# Mutations in a minibinder against a Pseudomonas ABC transporter substrate-binding protein

The target was an ABC transporter substrate-binding protein from Pseudomonas, possibly a single domain of it.

Target sequence: MAQSPNPFHIAAGDHSVPHPCCSQAFEIASAHLPEEDWEELQALVETADTALLQFECFTLPESDAIGFKLLSRPWTDQHLRQYWGYDLSTLQALQAAEGFSEETIRILTLAAQADVRFLVIDPNSNVLDGLPLFDC

Starting binder, 91 residues: SRRSRPERITAQELREAVAAAQREYPDAEITVGFVGLPALGPDNFLVDVDVDDRGRLRSALYVMSVEDAAKFGVPPDATWVFRTAEELDNN

Predicted complex (target, then binder):
Amino acid sequence: MAQSPNPFHIAAGDHSVPHPCCSQAFEIASAHLPEEDWEELQALVETADTALLQFECFTLPESDAIGFKLLSRPWTDQHLRQYWGYDLSTLQALQAAEGFSEETIRILTLAAQADVRFLVIDPNSNVLDGLPLFDC
Amino acid sequence: SRRSRPERITAQELREAVAAAQREYPDAEITVGFVGLPALGPDNFLVDVDVDDRGRLRSALYVMSVEDAAKFGVPPDATWVFRTAEELDNN
């Protein structure tokens, strides 16, 4: 399996040069999700049980943004097996079973593998080069 | 009683929550992050309480005004400030 560079790679780097998506949290445009995936996610944040999913999701006051706190990072087979007794594919299956879309799971996985602690998806935020775009 | 929206917390309530967590998990390392998010606006921090009980993490998220965060020595324009439970008691 060929590996593309992880578009969140700048999270681990030197932040002396600002990037529009990366400050204290990684904030990216909702255009990185298909419109129906974004709409489903907005509903899921209100109802999902994330206790076993290695993330928490939340809304913010006066904002359409959806935030994620990514836990048990990095999401590698080695790390997940050591602390939780399962692998990445199992984690992703649990996330899918709760109703999170494949595109959402892919973005969360890339961020968590790059050690991103907080990811915010916001219609008003910047496009991250290297992620697919669906609404442009 | 939705868990999807972090509840607002005052400085005193945060001290009490951290103290309660330390009593429940006496050996845990408890840390608190004050995180500036553009999506949350300039008058608030996201507050991230982590309880690390021998590698088993528990967390809770809150929203705190910049005025209450200042009671812990957090500047209003900070982007991220990290405190231990001891540091919260000393500010």
């Amino acid at each position: 399996m060929a590996q593309s560079p992880n578009p969140f790679h700048i999270a681990a780097g030197d932040h002396s040069v600002p990037h529009p998506c990366c400050s204290q949290a990684f904030e990216i445009a909702s255009a990185h999700l298909p419109e129906e995936d974004w709409e489903e996610l907005q509903a899921l944040v209100e109802t999902a049980d994330t206790a076993l999913l290695q993330f928490e999701c939340f809304t913010l006051p006066e904002s359409d943004a959806i935030g994620f706190k990514l836990l048990s990072r990095p999401w590698t087979d080695q790390h997940l097996r050591q602390y939780w007794g399962y692998d990445l594919s199992t984690l992703q299956a649990l996330q899918a079973a709760e109703g999170f879309s494949e595109e959402t799971i892919r973005i969360l996985t890339l961020a968590a593998q790059a050690d991103v602690r907080f990811l915010v998806i916001d219609p008003n935020s910047n496009v991250l080069d290297g992620l697919p775009l669906f609404d442009c | 009683s939705r868990r999807s929206r972090p509840e607002r917390i005052t400085a005193q309530e945060l001290r009490e929550a951290v103290a309660a967590a330390q009593r429940e998990y006496p050996d845990a390392e408890i840390t608190v992050g004050f995180v500036g998010l553009p999506a949350l606006g300039p008058d608030n921090f996201l507050v991230d309480v982590d309880v690390d009980d021998r590698g088993r993490l528990r967390s809770a998220l809150y929203v705190m005004s910049v005025e209450d965060a200042a009671k812990f020595g957090v500047p209003p324009d900070a982007t991220w400030v990290f405190r231990t439970a001891e540091e919260l008691d000393n500010n």

The target's site included strands bearing aromatic Phe58 and Phe118 and charged Glu27, Glu56 and Lys69. Its loops supplied Thr59, Leu60, Pro61 and Arg117, and a helix supplied Glu46.

All structures and binding outcomes were computed, not measured, and may be mistaken. Each mutant was made from, and compared with, the best binder so far, called the parent.

## p.Ser4Arg + p.Trp80Phe

In a binder loop, Ser4 touched target Val45 and hydrogen-bonded to Glu46 and the Thr59 backbone. Trp80, on binder strand 4, lay against target Gln24 and Arg117. By the model, the mutant was far more likely to bind, and it became the parent.

Arg4 only grazed the target, while Phe80 met target Ser23, Arg117 and Phe118. Binder Arg5, Val35 and Ala39 gained contacts with target Pro61, Phe118 and Glu27, respectively. The interface may have settled more closely, but neither mutation could be credited alone.

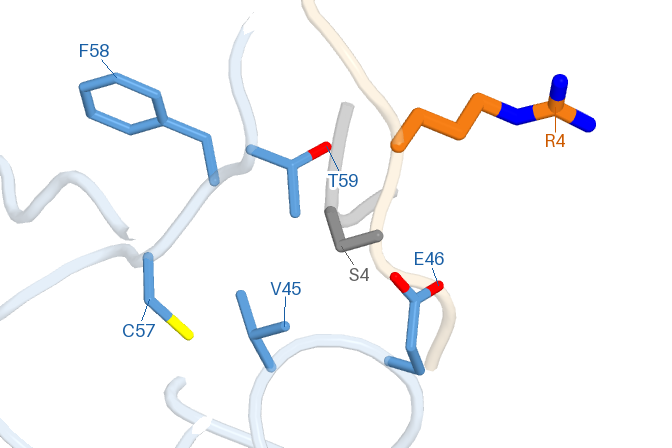
p.Ser4Arg, with the old side chain gray, the new one orange, and target residues including Glu46, Phe58 and Thr59 blue. Throughout, dashed lines are the polar contacts of just the one model drawn; only those that persist from model to model count as bonds in the text.

## p.Arg5Phe

The binder's loop residue Arg5 rested on target Pro61. Phenylalanine made binding far less likely in the model, and the parent stayed. The ring touched both Leu60 and Pro61 of the target, so the contacts did not explain the loss.

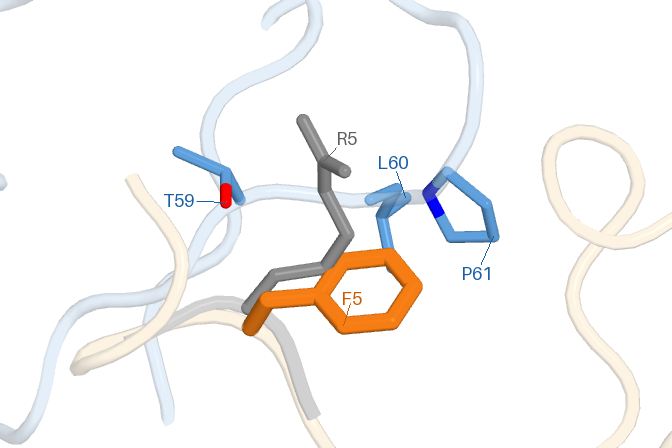
p.Arg5Phe beside target Thr59, Leu60 and Pro61.

## p.Asp48Met + p.Phe82Trp

Asp48, on binder strand 2, formed salt bridges with target Lys69 and Arg117. Binder Phe82, on strand 4, touched target Cys21 and Arg117. The model rated this mutant far less likely to bind, and it was dropped. It could not be placed reliably on the target. Lost charge pairing was a plausible cause, though the bulkier tryptophan may have contributed.

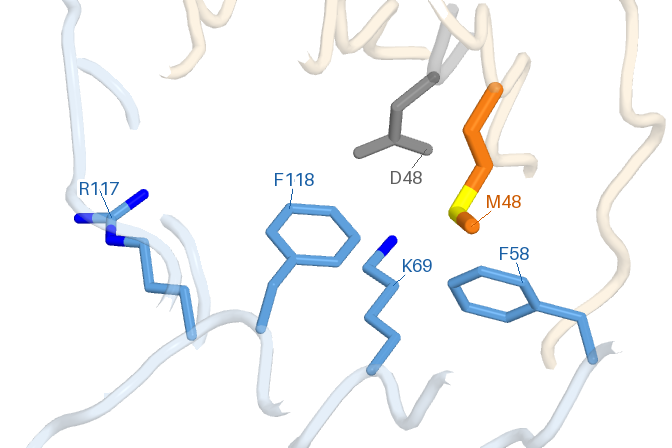
p.Asp48Met with target Lys69, Arg117 and Phe118.

## p.Pro38Lys

Pro38, in a binder loop, sat against target Glu27. With lysine there, the design was more likely to bind, by the model, and became the parent. Lys38 kept the contact and added a backbone hydrogen bond to target Glu27, which binder Leu37 now also touched. No salt bridge appeared, so freeing the backbone from proline's ring may have mattered more than charge.

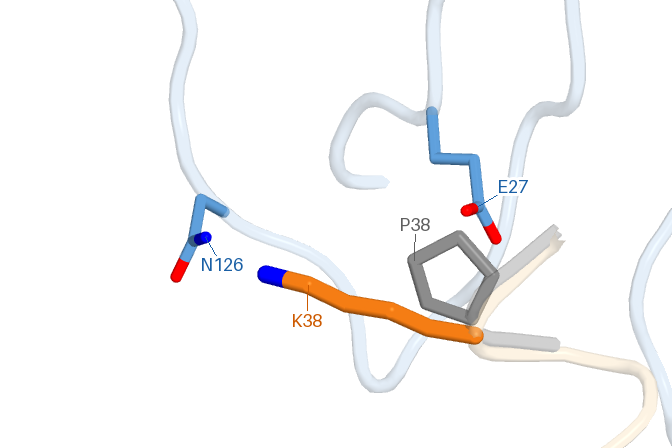
p.Pro38Lys with target Glu27 and Asn126.

## p.Arg3Asn

Binder loop residue Arg3 had no lasting contact with the target. The mutant was about as likely to bind as the parent, by the model, and was not kept. Asn3 hydrogen-bonded to target Glu56, while binder Arg5 left target Pro61 for a salt bridge with Glu46. These gains and losses may have cancelled.

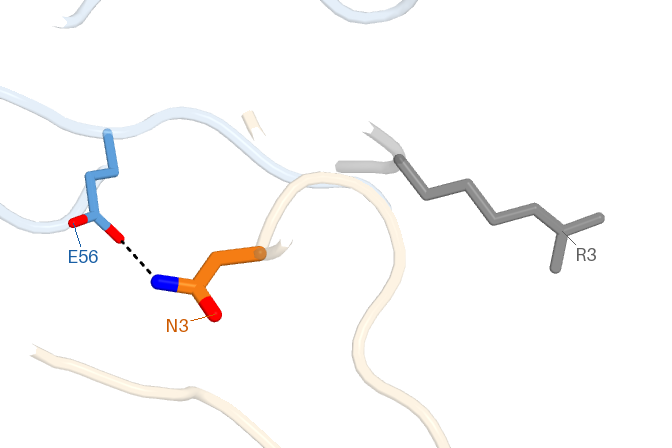
p.Arg3Asn near target Glu56, with the old binder laid onto the new pose.

## p.Ala39Phe + p.Leu61Ile

The loop backbone of binder Ala39 hydrogen-bonded to target Glu27, and Leu61, on binder strand 3, lay against target Phe58 and Phe118. Predicted binding became far less likely, so the parent stood.

Phe39 kept its bond and reached target Leu60, Ala65 and Val120, but Ile61 traded target Phe118 for Lys69. Binder Leu40 and Ser59 also lost contacts. Either the added ring or isoleucine's branching near the backbone could have disturbed the fit.

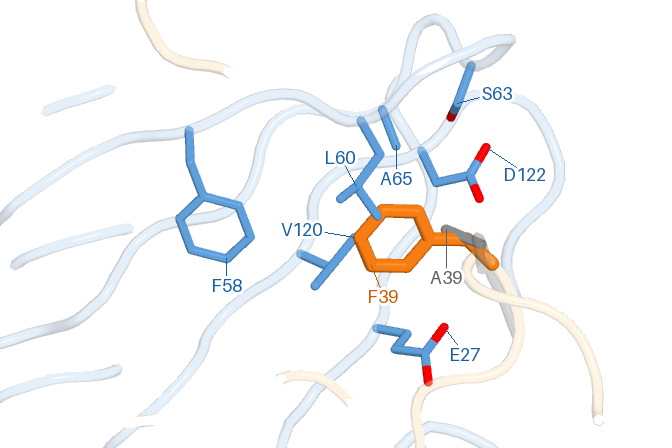
p.Ala39Phe among target Glu27, Leu60, Ala65 and Val120.

## p.Leu46Phe + p.Leu61Ala

Binder Leu46, on strand 2, shared target Phe58 and Phe118 with binder Leu61. This pair left the design far less likely to bind in the model and was discarded. Phe46 touched both rings and target Leu60, whereas Ala61 made no stable contact. Extra bulk at one position apparently did not make up for its removal at the other.

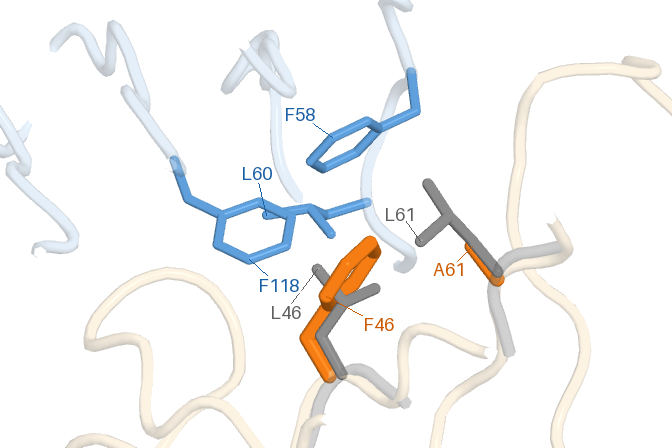
p.Leu46Phe + p.Leu61Ala with target Phe58, Leu60 and Phe118.

## p.Arg5Phe in the Lys38 parent

Binder Arg5 still rested on target Pro61 in this parent. The model judged the mutant less likely to bind, and arginine stayed. Phe5 again touched target Leu60 and Pro61, but binder Arg4 lost a hydrogen bond to the backbone of target Val45. The ring may have unsettled the surrounding loop.

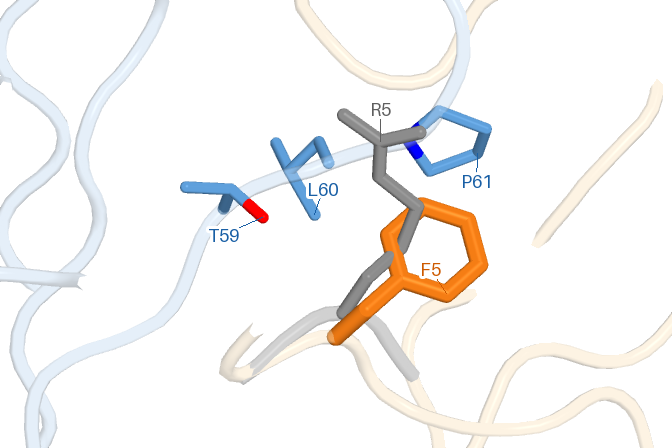
p.Arg5Phe with target Thr59, Leu60 and Pro61.

## p.Arg3Asn + p.Phe82Glu

Binder Arg3 lacked a steady partner, and binder Phe82 lay against target Cys22 and Arg117. Together the mutations made the design more likely to bind, by the model, and both were carried forward.

Glu82 formed a salt bridge with target Arg117, and binder Asn3 and Arg5 again paired with target Glu56 and Glu46. Because p.Arg3Asn alone had changed little in the same parent, the gain probably came from giving target Arg117 an acidic partner, at least with Asn3 present.

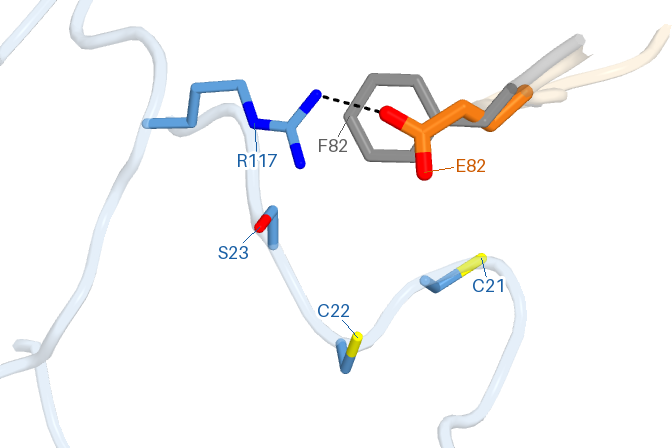
p.Phe82Glu with target Cys21, Cys22, Ser23 and Arg117.

## p.Leu61Tyr

Binder Leu61 contacted target Phe58 and Phe118. Tyrosine lowered the modelled likelihood of binding and was not kept. It retained target Phe58, reached Lys69 and hydrogen-bonded to Glu56, but left Phe118, while binder Asn3 lost its own bond to target Glu56. The new bond thus seemed only to replace another, at the cost of hydrophobic packing.

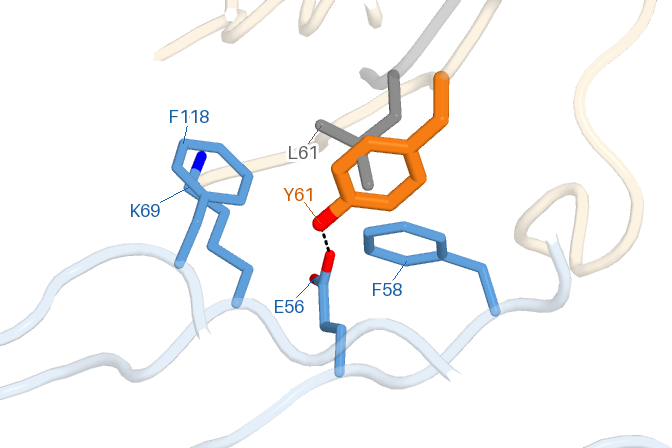
p.Leu61Tyr among target Glu56, Phe58, Lys69 and Phe118.

## p.Arg5Tyr + p.Phe80Val

Binder Arg5 now formed a salt bridge with target Glu46, and binder Phe80 touched target Pro20 and Arg117. The parent was retained, as the model found this mutant less likely to bind. Tyr5 offered target Glu46 a neutral hydrogen bond, and Val80 only brushed target Ser23 and Ala25. Losing either the charge pair or the ring's reach could have been responsible.

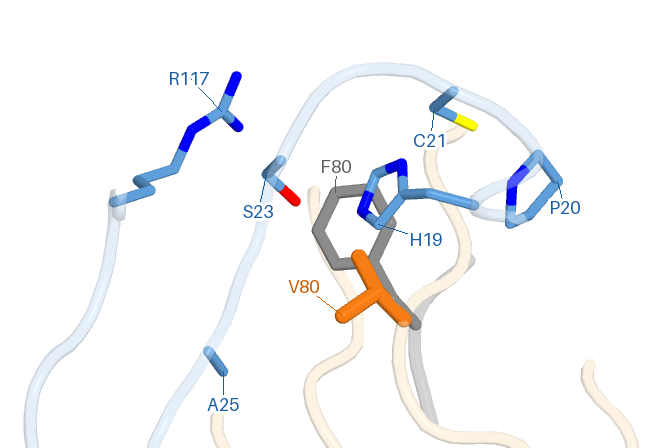
p.Phe80Val with target Pro20, Ser23, Ala25 and Arg117.

## p.Leu46Glu + p.Glu82Asp

Binder Leu46 covered target Phe58 and Phe118, while binder Glu82 paired with target Arg117. Binding was far less likely, by the model, and neither mutation was kept. The predicted placement was too uncertain to assign contacts. A charge against the aromatic patch was probably costly, although the shorter acid at binder position 82 was not tested separately.

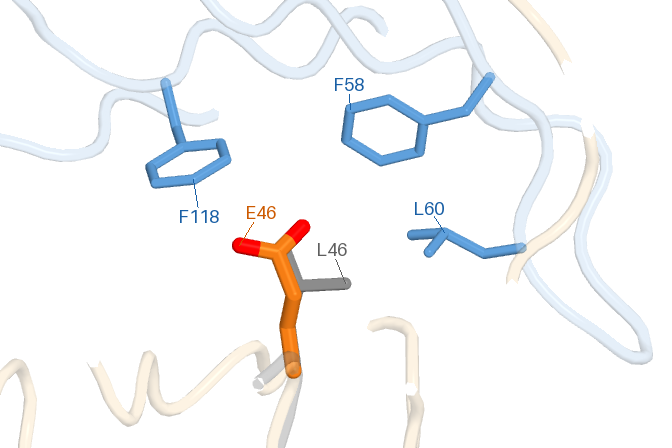
p.Leu46Glu near target Phe58, Leu60 and Phe118, with the mutant laid onto the earlier design's pose.

## p.Ser59Phe

Ser59, on binder strand 3, hydrogen-bonded to target Glu56. This single mutation made predicted binding far less likely and was rejected. Phe59 lay against target Glu56 and Lys69 without that bond, and binder Asn3 and Arg4 lost hydrogen bonds too. A large nonpolar ring seemed poorly suited to this charged spot.

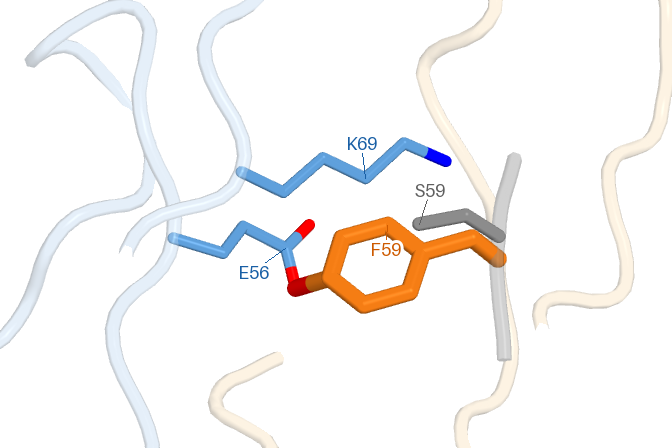
p.Ser59Phe beside target Glu56 and Lys69.

## p.Leu61Phe + p.Phe80Met

Binder Leu61 touched target Phe58 and Phe118, and binder Phe80 touched target Pro20 and Arg117. By the model, the mutant was less likely to bind, leaving the parent in place. Phe61, like tyrosine, exchanged target Phe118 for Glu56 and Lys69, while Met80 shifted to target Gln24. Either change might have loosened the packing.

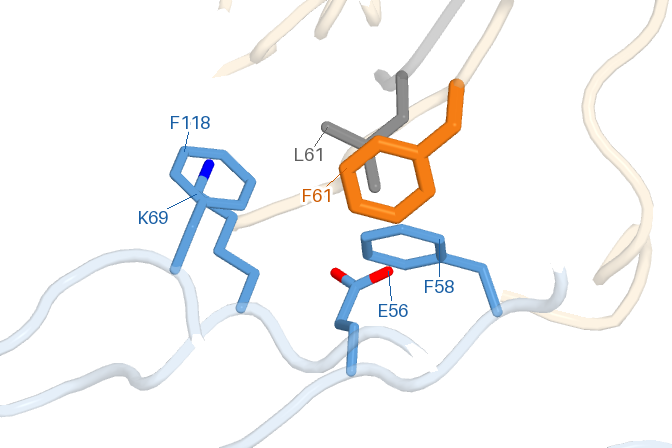
p.Leu61Phe among target Glu56, Phe58, Lys69 and Phe118.

## p.Arg5Ile + p.Gly36Gln

In the binder's loops, Arg5 paired with target Glu46 and Gly36 skimmed target Glu27. The mutant came out far less likely to bind in the model and was set aside. Ile5 only grazed target Thr59, and Gln36 added no firm contact. The cost may have come from the missing salt bridge, the loss of glycine's backbone freedom, or both.

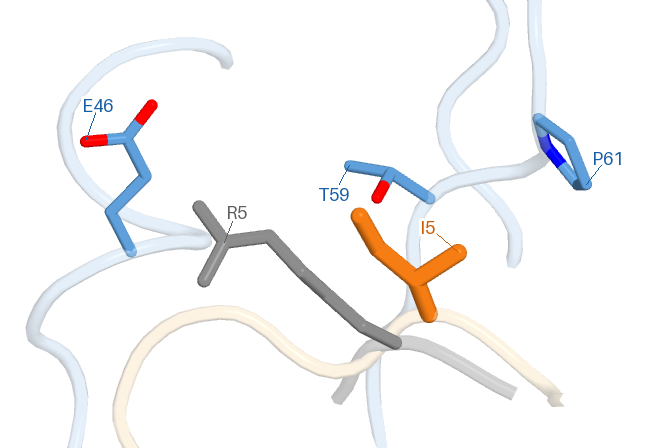
p.Arg5Ile with target Glu46, Thr59 and Pro61.

## p.Ser59Trp + p.Leu61Tyr

Binder Ser59 bonded to target Glu56, and binder Leu61 met target Phe58 and Phe118. With both replaced, the model made binding far less likely, and the parent remained. Trp59 touched target Glu56 and Leu71 without a hydrogen bond, Tyr61 again missed target Phe118, and binder Asn3 lost its bond. The drop exceeded that for p.Leu61Tyr alone, suggesting a further penalty for bulk at binder position 59.

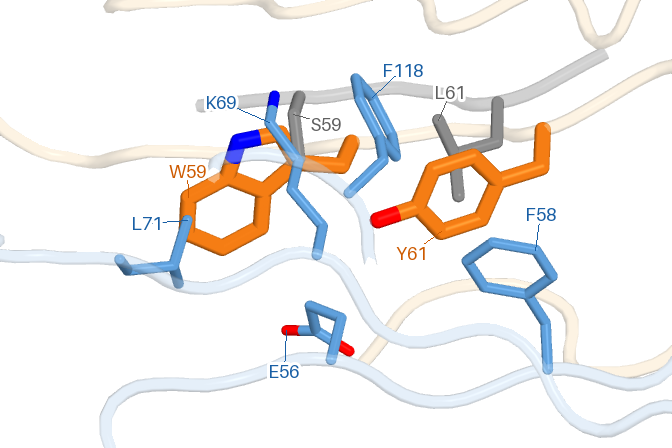
p.Ser59Trp + p.Leu61Tyr with target Glu56, Phe58, Leu71 and Phe118.

## p.Pro6Leu + p.Leu37Asn

In the binder's loops, Pro6 rested on target Phe58, and Leu37 on target Glu27 and Val120. This mutant was far less likely to bind, by the model, and was not kept. Leu6 added target Leu60 and a backbone bond to Thr59, but Asn37 made only glancing contacts, and binder Asn3 and Arg4 lost interactions. Losing proline's rigidity or leucine's packing may have outweighed the additions.

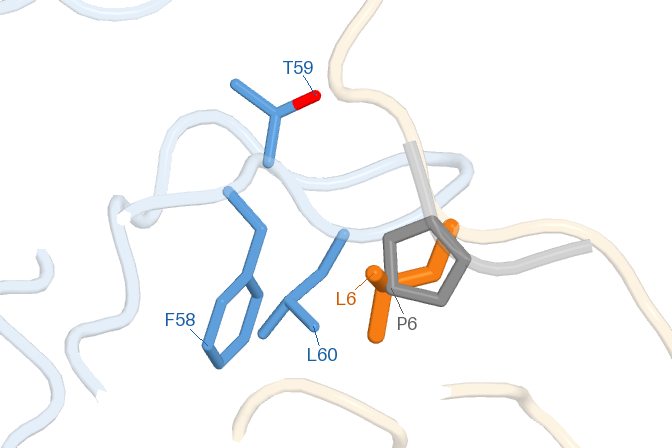
p.Pro6Leu beside target Phe58, Thr59 and Leu60.

## p.Arg3Asn + p.Ser4Arg + p.Pro38Lys + p.Trp80Phe + p.Phe82Glu

The best design carried these five mutations. By the model, it was far more likely to bind than the start, and its interface was predicted with confidence.

Final sequence: SRNRRPERITAQELREAVAAAQREYPDAEITVGFVGLKALGPDNFLVDVDVDDRGRLRSALYVMSVEDAAKFGVPPDATFVERTAEELDNN

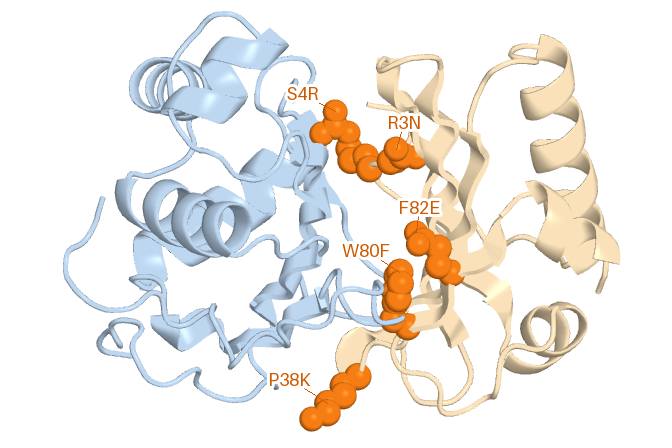
The final complex, with the target pale blue, the binder pale orange and side chains that differ from the start as orange spheres.

The predictions favored a hydrophobic center, with binder Leu46 and Leu61 on target Phe58 and Phe118, supported by binder Pro6 and Val35. Around it they favored matched charges: binder Asp48 and Asp50 at target Lys69, binder Glu82 at target Arg117, and binder Arg5 at target Glu46. The binder's small polar Asn3 and Ser59 suited target Glu56, and its aromatic Phe80 suited target Pro20 and Arg117. Backbone bonds tied binder Arg4 to target Thr59, and binder Lys38 and Ala39 to target Glu27.

In the binder, the predictions argued most directly against phenylalanine at position 5 and large rings at 59 or 61. Every replacement of Leu61 lost contact with target Phe118. Paired mutations gave less certain warnings against putting a charge at 46, removing the acid at 48 or losing the ring at 80. Overall, the model favored snug aliphatic side chains on the aromatic patch and polar partners for the charges around it.